An arginine ringed by the binder's acidic side chains is the landmark of this site on the CHAD domain-containing protein from Chromatiales. Beside it runs a helical surface of nonpolar residues, edged with more positive charge. The design is a 91-residue minibinder that lays two helices across this surface.

Target sequence: MEPLTSSTLESLFNHGSRWLANLRRAKSARKRESVKALRQVILAARETAVYIRKLNDSDERDHDIERHLSLLWTEPGFCLEDLELKKLAKRCQIKGKHWADPGHYERSNIWQGKCWWN

Starting binder: QEEEEEEEELDEEIRAIIKEIMDALVFTFKLIIKLAASGDPRSAELLFKLADIFEILFEIFLALVAAEEEEEEEAKKSGDPKEKKKAKKKR

The two are predicted to dock like this:
């Protein structure tokens, strides 16, 4: 928590300022696409958290759910690039690839948080 | 005139998204606390996944809040009563 206070807050503030400039200049169509993309990210995150709860309770992977999660994370990535939210879009695309490839879910890869941040 | 109605609908949707993000943040945070309190090393990898999700949601939340604050600051600078009323409404 403390290591994230200074530089992370500056990064988040820079994203917010850029996002505000885009919204103020955007036509209604671009605002609608922004709303759609953000709702898709929220859905993907919520469904992932629900699945993680299931994994913690059952110890059993569900490959159908993981395929669905891959799609949920991949779709907003394309929309977010057009909105100058490149870092968020890249994070969504990385998560889509992670959930699509069962061979990449080794504990060492998850244990190394750096792979997640790229 | 019809553009104004579309803009109001979009602004209301953005406020609804903020509420949806807050709900997701609370859900994810409670789950993080539960897994962390368990002390189960098996939960460690799941905690990293949850923390990443929480950070994504929090990043979106802060971006939306910052956008609302910058609109209020711009309204104050302009001195336009119409702009100030619009910024208040978004709260």

That arginine is the target's R91. Every structure and binding effect described here is predicted by computation, not measured. At each step, a script makes one or more swaps in the template, the best design so far, and the variant is compared with it.

## Step 1: E45L and A66V

Binder E45 and A66, both on helix 2, have no steady contact with the target. What comes of making them more hydrophobic with E45L and A66V?

Predicted affinity is about the same, and the template stays. L45 packs against target E106 and V66 grazes target F13 and S17, while binder K49 loses target W99. These peripheral changes may be too small to matter, or may cancel.

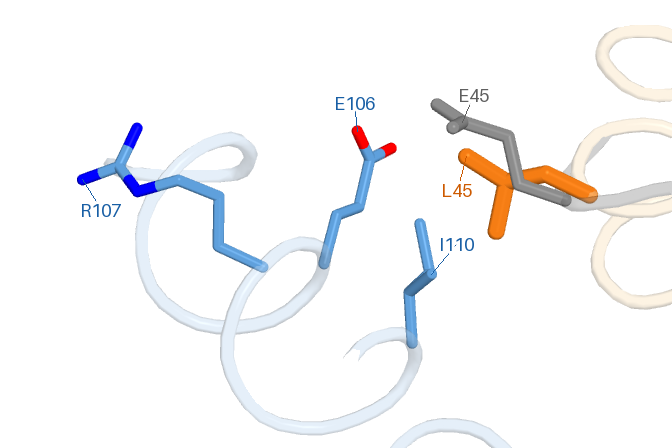
E45L near target E106, R107 and I110, with the old side chain gray, the new one orange and target residues blue. These views use one predicted model apiece and draw its polar contacts as dashes; only those that persist from model to model count as bonds in the text.

## Step 2: E45K and E55Q

Binder E55 forms a salt bridge with target R91, while E45 has no steady partner. How do E45K and E55Q fare, removing both negative charges?

The variant scores level with the template and is set aside. K45 brushes target Y105, and Q55 only skims target P3, T8 and R91. The lost bridge may be dispensable because other binder acids lie near R91.

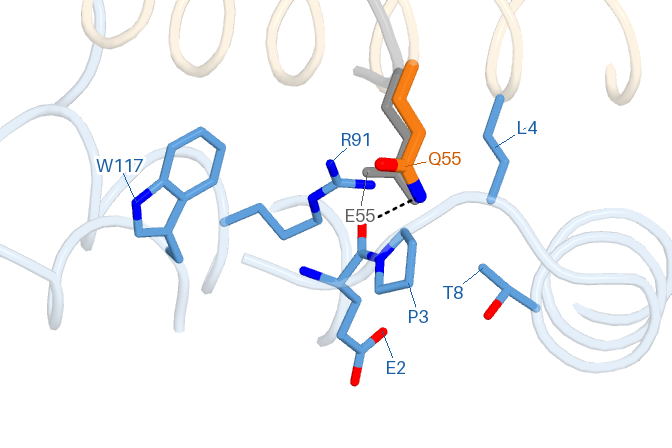
E55Q with target P3, T8 and R91 among the surrounding residues.

## Step 3: L35V

On helix 1, binder L35 rests against target N56. Does the shorter, branched side chain of L35V make a difference?

The modelled interaction hardly changes, so leucine stays. V35 still reaches N56. Binder S43 loses its hydrogen bond to that residue, while binder L31 picks up target A49 and binder A66 picks up target F13. Either nonpolar side chain seems adequate here.

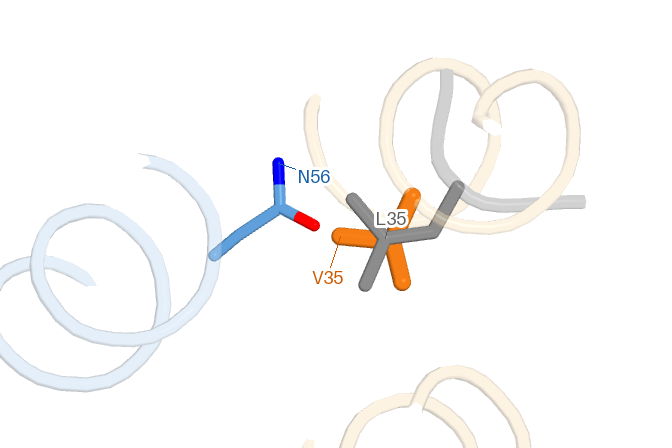
L35V beside target N56.

## Step 4: L10Y

Binder L10, early in helix 1, lies against target S28, K31 and R32. What happens when L10Y puts an aromatic ring there?

The variant is a better predicted binder and becomes the template. Y10 packs on target K31 and V35. Elsewhere, binder E6 gains a hydrogen bond to target S28, and binder A63 and L64 settle on target G16 and L20. Tyrosine can lie along a lysine's carbon chain while keeping its hydroxyl exposed, and it probably helps seat this end of both helices.

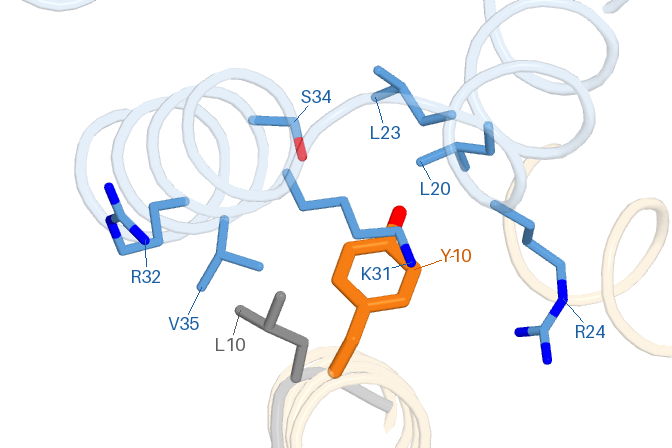
L10Y among target L20, L23, R24, K31, R32, S34 and V35.

## Step 5: E7I and E59R

Binder E7 pairs with the charge of target K31, and in this template binder E59 just grazes target L12. What do E7I and E59R do together?

Predicted affinity is lower, and neither swap is kept. The pose shifts, I7 makes only glancing contact with target R24, and R59 sits near the like charge of target R91. Repulsion is a plausible cause, though the lost bridge to K31 could contribute.

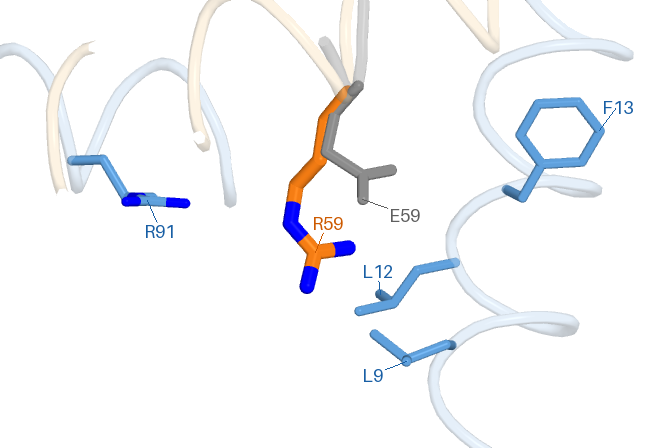
E59R near target L9, L12, F13 and R91.

## Step 6: F27L and L35D

Binder F27 covers target A49, V50 and R53, and binder L35 leans on target N56. How does the design respond to F27L with L35D?

It scores far below the template and is dropped. No reliable pose emerges, so new contacts cannot be read. Shrinking the ring may leave the patch poorly covered, and aspartate puts a charge where a nonpolar group packed. Either swap, or both, could be responsible.

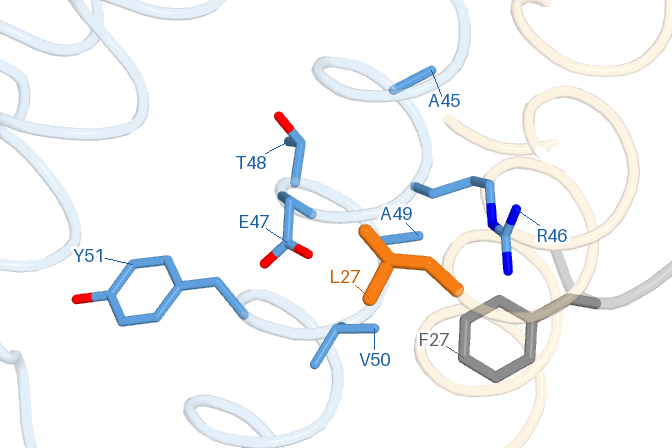
F27L laid onto the earlier design's pose, near target A45, R46, A49 and V50.

## Step 7: L35V with Y10 present

Binder L35 still touches target N56, but the template now carries Y10. What does L35V do in this setting?

Once more, predicted affinity holds steady and the swap is not kept. V35 retains the contact. Binder S38 replaces S43 as a hydrogen-bond partner of N56, and binder R42 bonds to the backbone of target L55 and S58. The polar contacts at this end appear interchangeable.

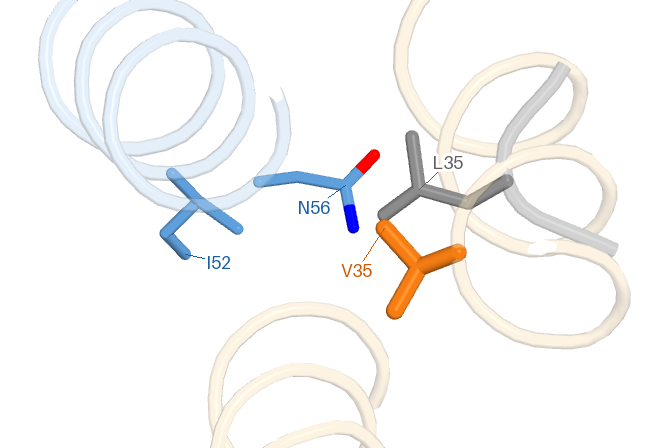
L35V with target I52 and N56.

## Step 8: K49Q and F54Y

Binder K49 lies against target W99, while binder F54 has no steady target contact. Where do K49Q and F54Y take the design?

The modelled interaction gets stronger, and both swaps enter the template. Q49 hydrogen-bonds to target K95 and packs on target H98 and W99, although binder L46 loses target L55. A neutral amide plausibly suits the neighbourhood of K95 better than another lysine. Y54 still has no steady partner, but it could act within the binder, so the credit cannot be assigned.

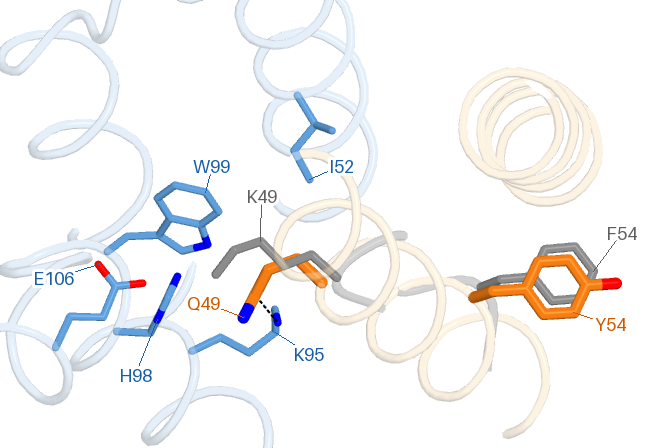
K49Q and F54Y, with target I52, K95, H98, W99 and E106.

## Step 9: E20W

Binder E20 forms a salt bridge with target R39 and touches target I42. What is the effect of trading charge for bulk with E20W?

The two designs score alike, and glutamate remains. W20 packs on both R39 and I42. An indole can lie against arginine, so the new packing may roughly repay the lost bridge.

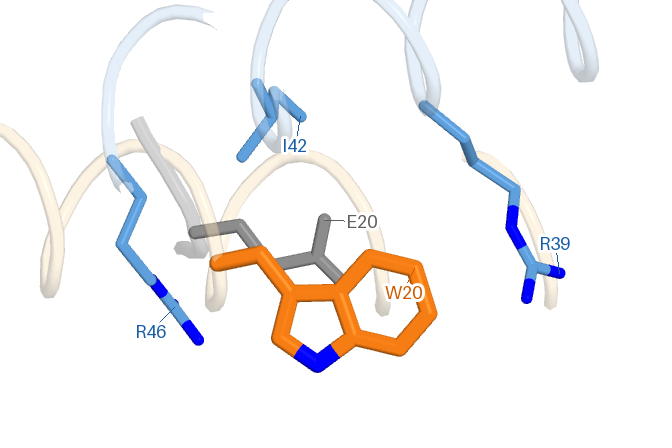
E20W beside target R39, I42 and R46.

## Step 10: D52S and A67D

Binder D52 bridges to target R91 and K95, and binder A67 touches target L20. What if D52S and A67D remove an acid at one site and add one at the other?

Predicted affinity barely moves, leaving the template as it is. S52 hydrogen-bonds to K95, and D67 makes a salt bridge with target R24. Each position may be tolerant, or a gain may mask a loss.

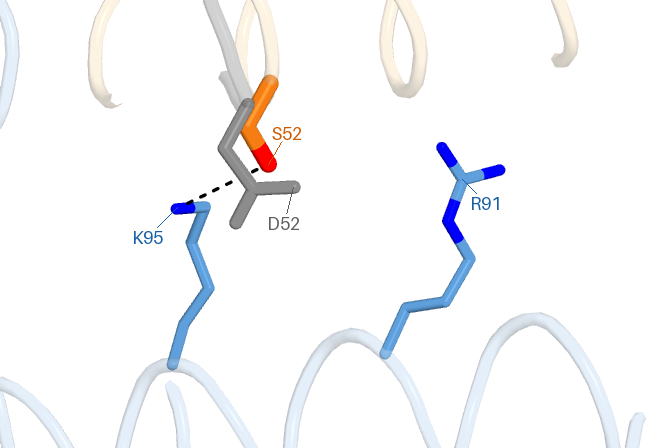
D52S facing target R91 and K95.

## Step 11: E59K

In the current template, binder E59 forms salt bridges with target K87 and R91. What follows from reversing its charge with E59K alone?

The result is a poorer predicted binder, which is discarded. K59 lies close to R91, and binder E55 stops packing on that arginine. Attraction has likely turned into repulsion, a reading that also fits E59R in step 5.

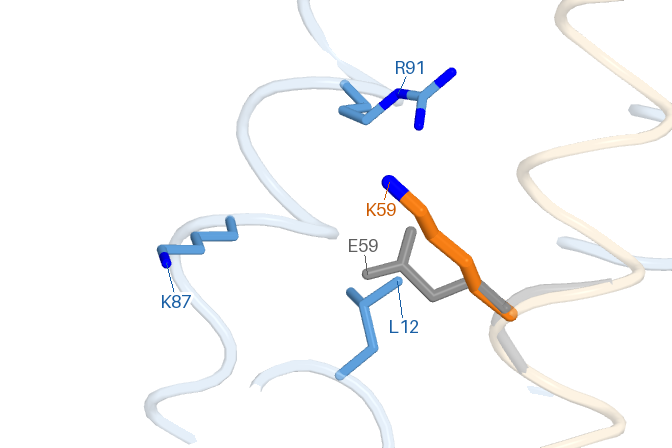
E59K near target L12, K87 and R91.

## Step 12: L50K and L64S

Binder L50 sits on target A49 and I52, and binder L64 on target L20. How do the polar replacements L50K and L64S fare?

Predicted affinity is far lower, and both leucines stay. The variant has no trustworthy pose. Lysine is costly to bury against nonpolar residues, and serine is too small and polar to stand in for leucine. Both are credible causes, and this step cannot separate them.

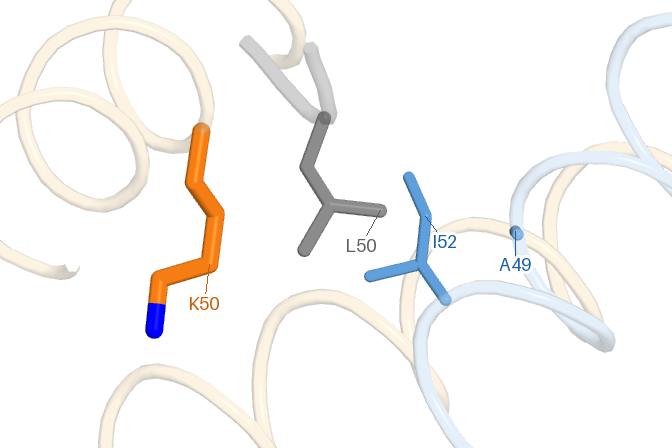
L50K laid onto the earlier design's pose, beside target A49 and I52.

## Step 13: D52E

Binder D52 pairs with both target R91 and K95. Does it matter when D52E keeps the charge but lengthens its reach?

The modelled interaction is much as before, so aspartate is retained. E52 bridges only to K95, and binder E59 now packs on target L12. Together with D52S, this suggests that a polar link to K95 may be enough.

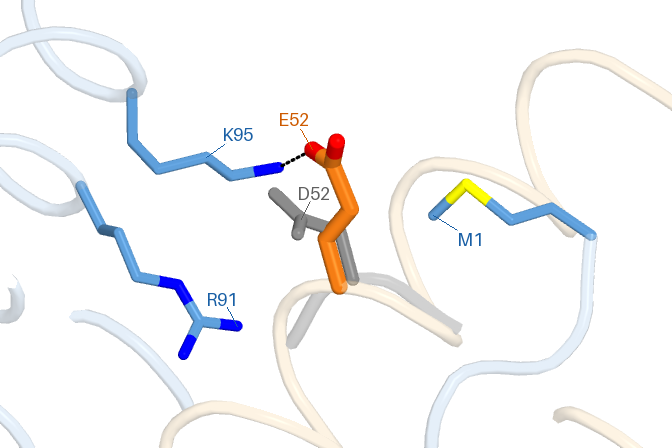
D52E with target M1, R91 and K95.

## Step 14: T28V, I33K, I56M and E71N

Binder T28 grazes target A49, and I33 has no steady contact. Binder I56 packs on target W73 and R91, while E71 touches target R24 and forms a salt bridge with it. What do T28V, I33K, I56M and E71N add up to?

The variant scores above the template and replaces it, carrying all four swaps. M56 packs on target W73, L88, R91 and K95. V28 still only grazes A49, K33 stays clear of the target, and N71 touches R24 without a bridge. Binder Y10 gains a hydrogen bond to target S34 and binder I53 reaches W73, while binder Q49 loses its bond to K95. Flexible methionine may fill its niche better, but no variant isolates it.

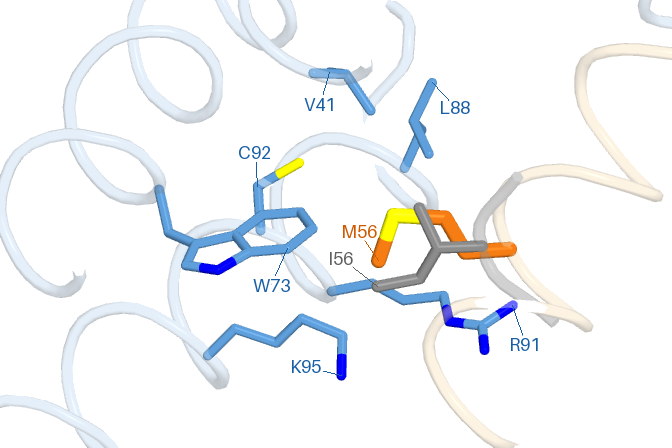
I56M among target V41, W73, L88, R91, C92 and K95.

## Step 15: Y10D, D52Q, M56Q and L57M

Binder Y10 now spreads over target L20, L23, R24, K31 and V35 and bonds to S34. Binder D52 bridges to target R91 and K95, M56 sits among target W73, L88, R91 and K95, and L57 touches target A45. What results from Y10D, D52Q, M56Q and L57M?

Predicted affinity is essentially unchanged, and the template stands. The pose shifts: D10 bridges to K31, Q52 hydrogen-bonds to K95, Q56 keeps W73, and M57 keeps A45. Binder I14 gains target W19, L23 and K31, perhaps taking over some of the tyrosine's work. Neither Y10 nor M56 appears indispensable when the binder can resettle.

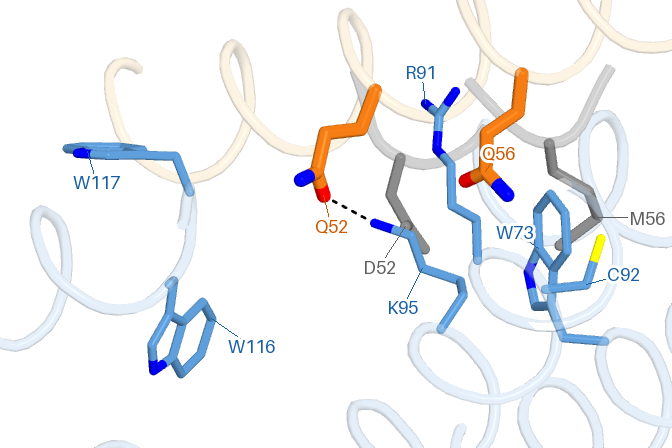
M56Q and D52Q near target W73, R91 and K95, with the old binder laid onto the new pose.

## Step 16: E6Y and L31A

Binder E6 hydrogen-bonds to target S28, and binder L31 packs on target A49 and R53. How does enlarging one and trimming the other, with E6Y and L31A, turn out?

The variant is neither a better nor a poorer predicted binder and is not adopted. Y6 lies on target S28, K31 and R32. A31 keeps only R53, which binder F27 no longer touches. Added packing at one end may offset the loss at the other.

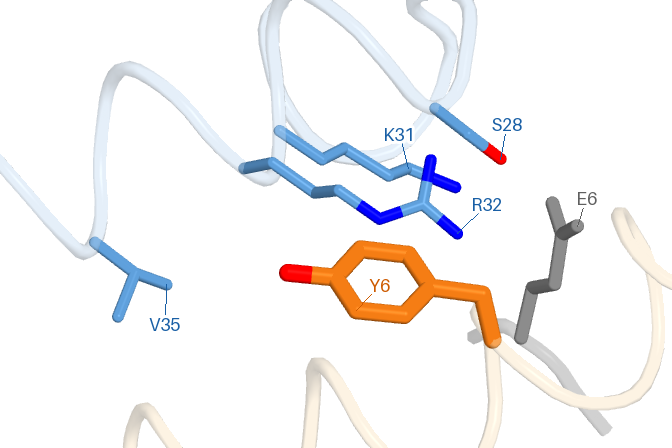
E6Y beside target S28, K31, R32 and V35.

## Step 17: A67P

Binder A67, on helix 2, touches target L20. What does A67P do, given proline's tendency to disturb helices?

It scores about even with the template, which keeps alanine. P67 has no steady target contact. Binder Y10 and D11 lose their links to target R24, while binder Q49 regains its bond to target K95. The contacts do not explain why proline is tolerated.

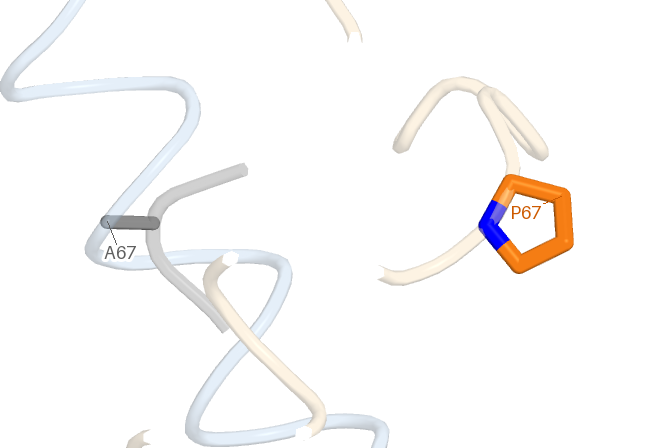
A67P, with the old binder laid onto the new pose and no target residue close enough to draw.

## What the target asks for

The best design comes from step 14 and carries L10Y, T28V, I33K, K49Q, F54Y, I56M and E71N. It scores far above the start, with a confidently predicted interface.

Final binder: QEEEEEEEEYDEEIRAIIKEIMDALVFVFKLIKKLAASGDPRSAELLFQLADIYEMLFEIFLALVAAEEENEEEAKKSGDPKEKKKAKKKR

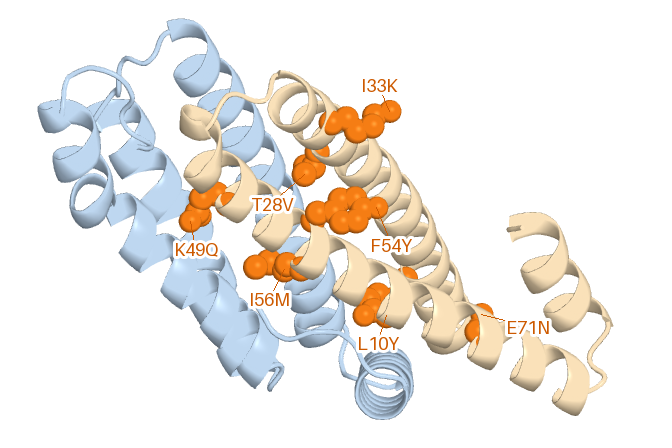
The final complex, with the target pale blue, the binder pale orange and side chains that differ from the start as orange spheres.

The predictions favor a continuous hydrophobic face: binder F27 and L50 over the patch around target A49, I53 and M56 by target W73, and L64 on target L20. Leucine or valine serves at binder position 35. The largest predicted losses come from paired swaps that shrink this face or make it polar, F27L with L35D and L50K with L64S, so all four positions deserve caution.

Tyrosine at binder position 10, against target K31 and V35, is the only predicted gain traced to a single swap. Glutamine at 49 and methionine at 56 are favored as members of their groups of swaps.

Near target R91, the predictions favor keeping glutamate at binder position 59 and avoiding lysine or arginine there. Binder position 52 accepts several acidic or neutral polar side chains that reach target K95. Binder positions 20, 45 and 67 tolerate quite different chemistry, with no predicted gain from the variants tried.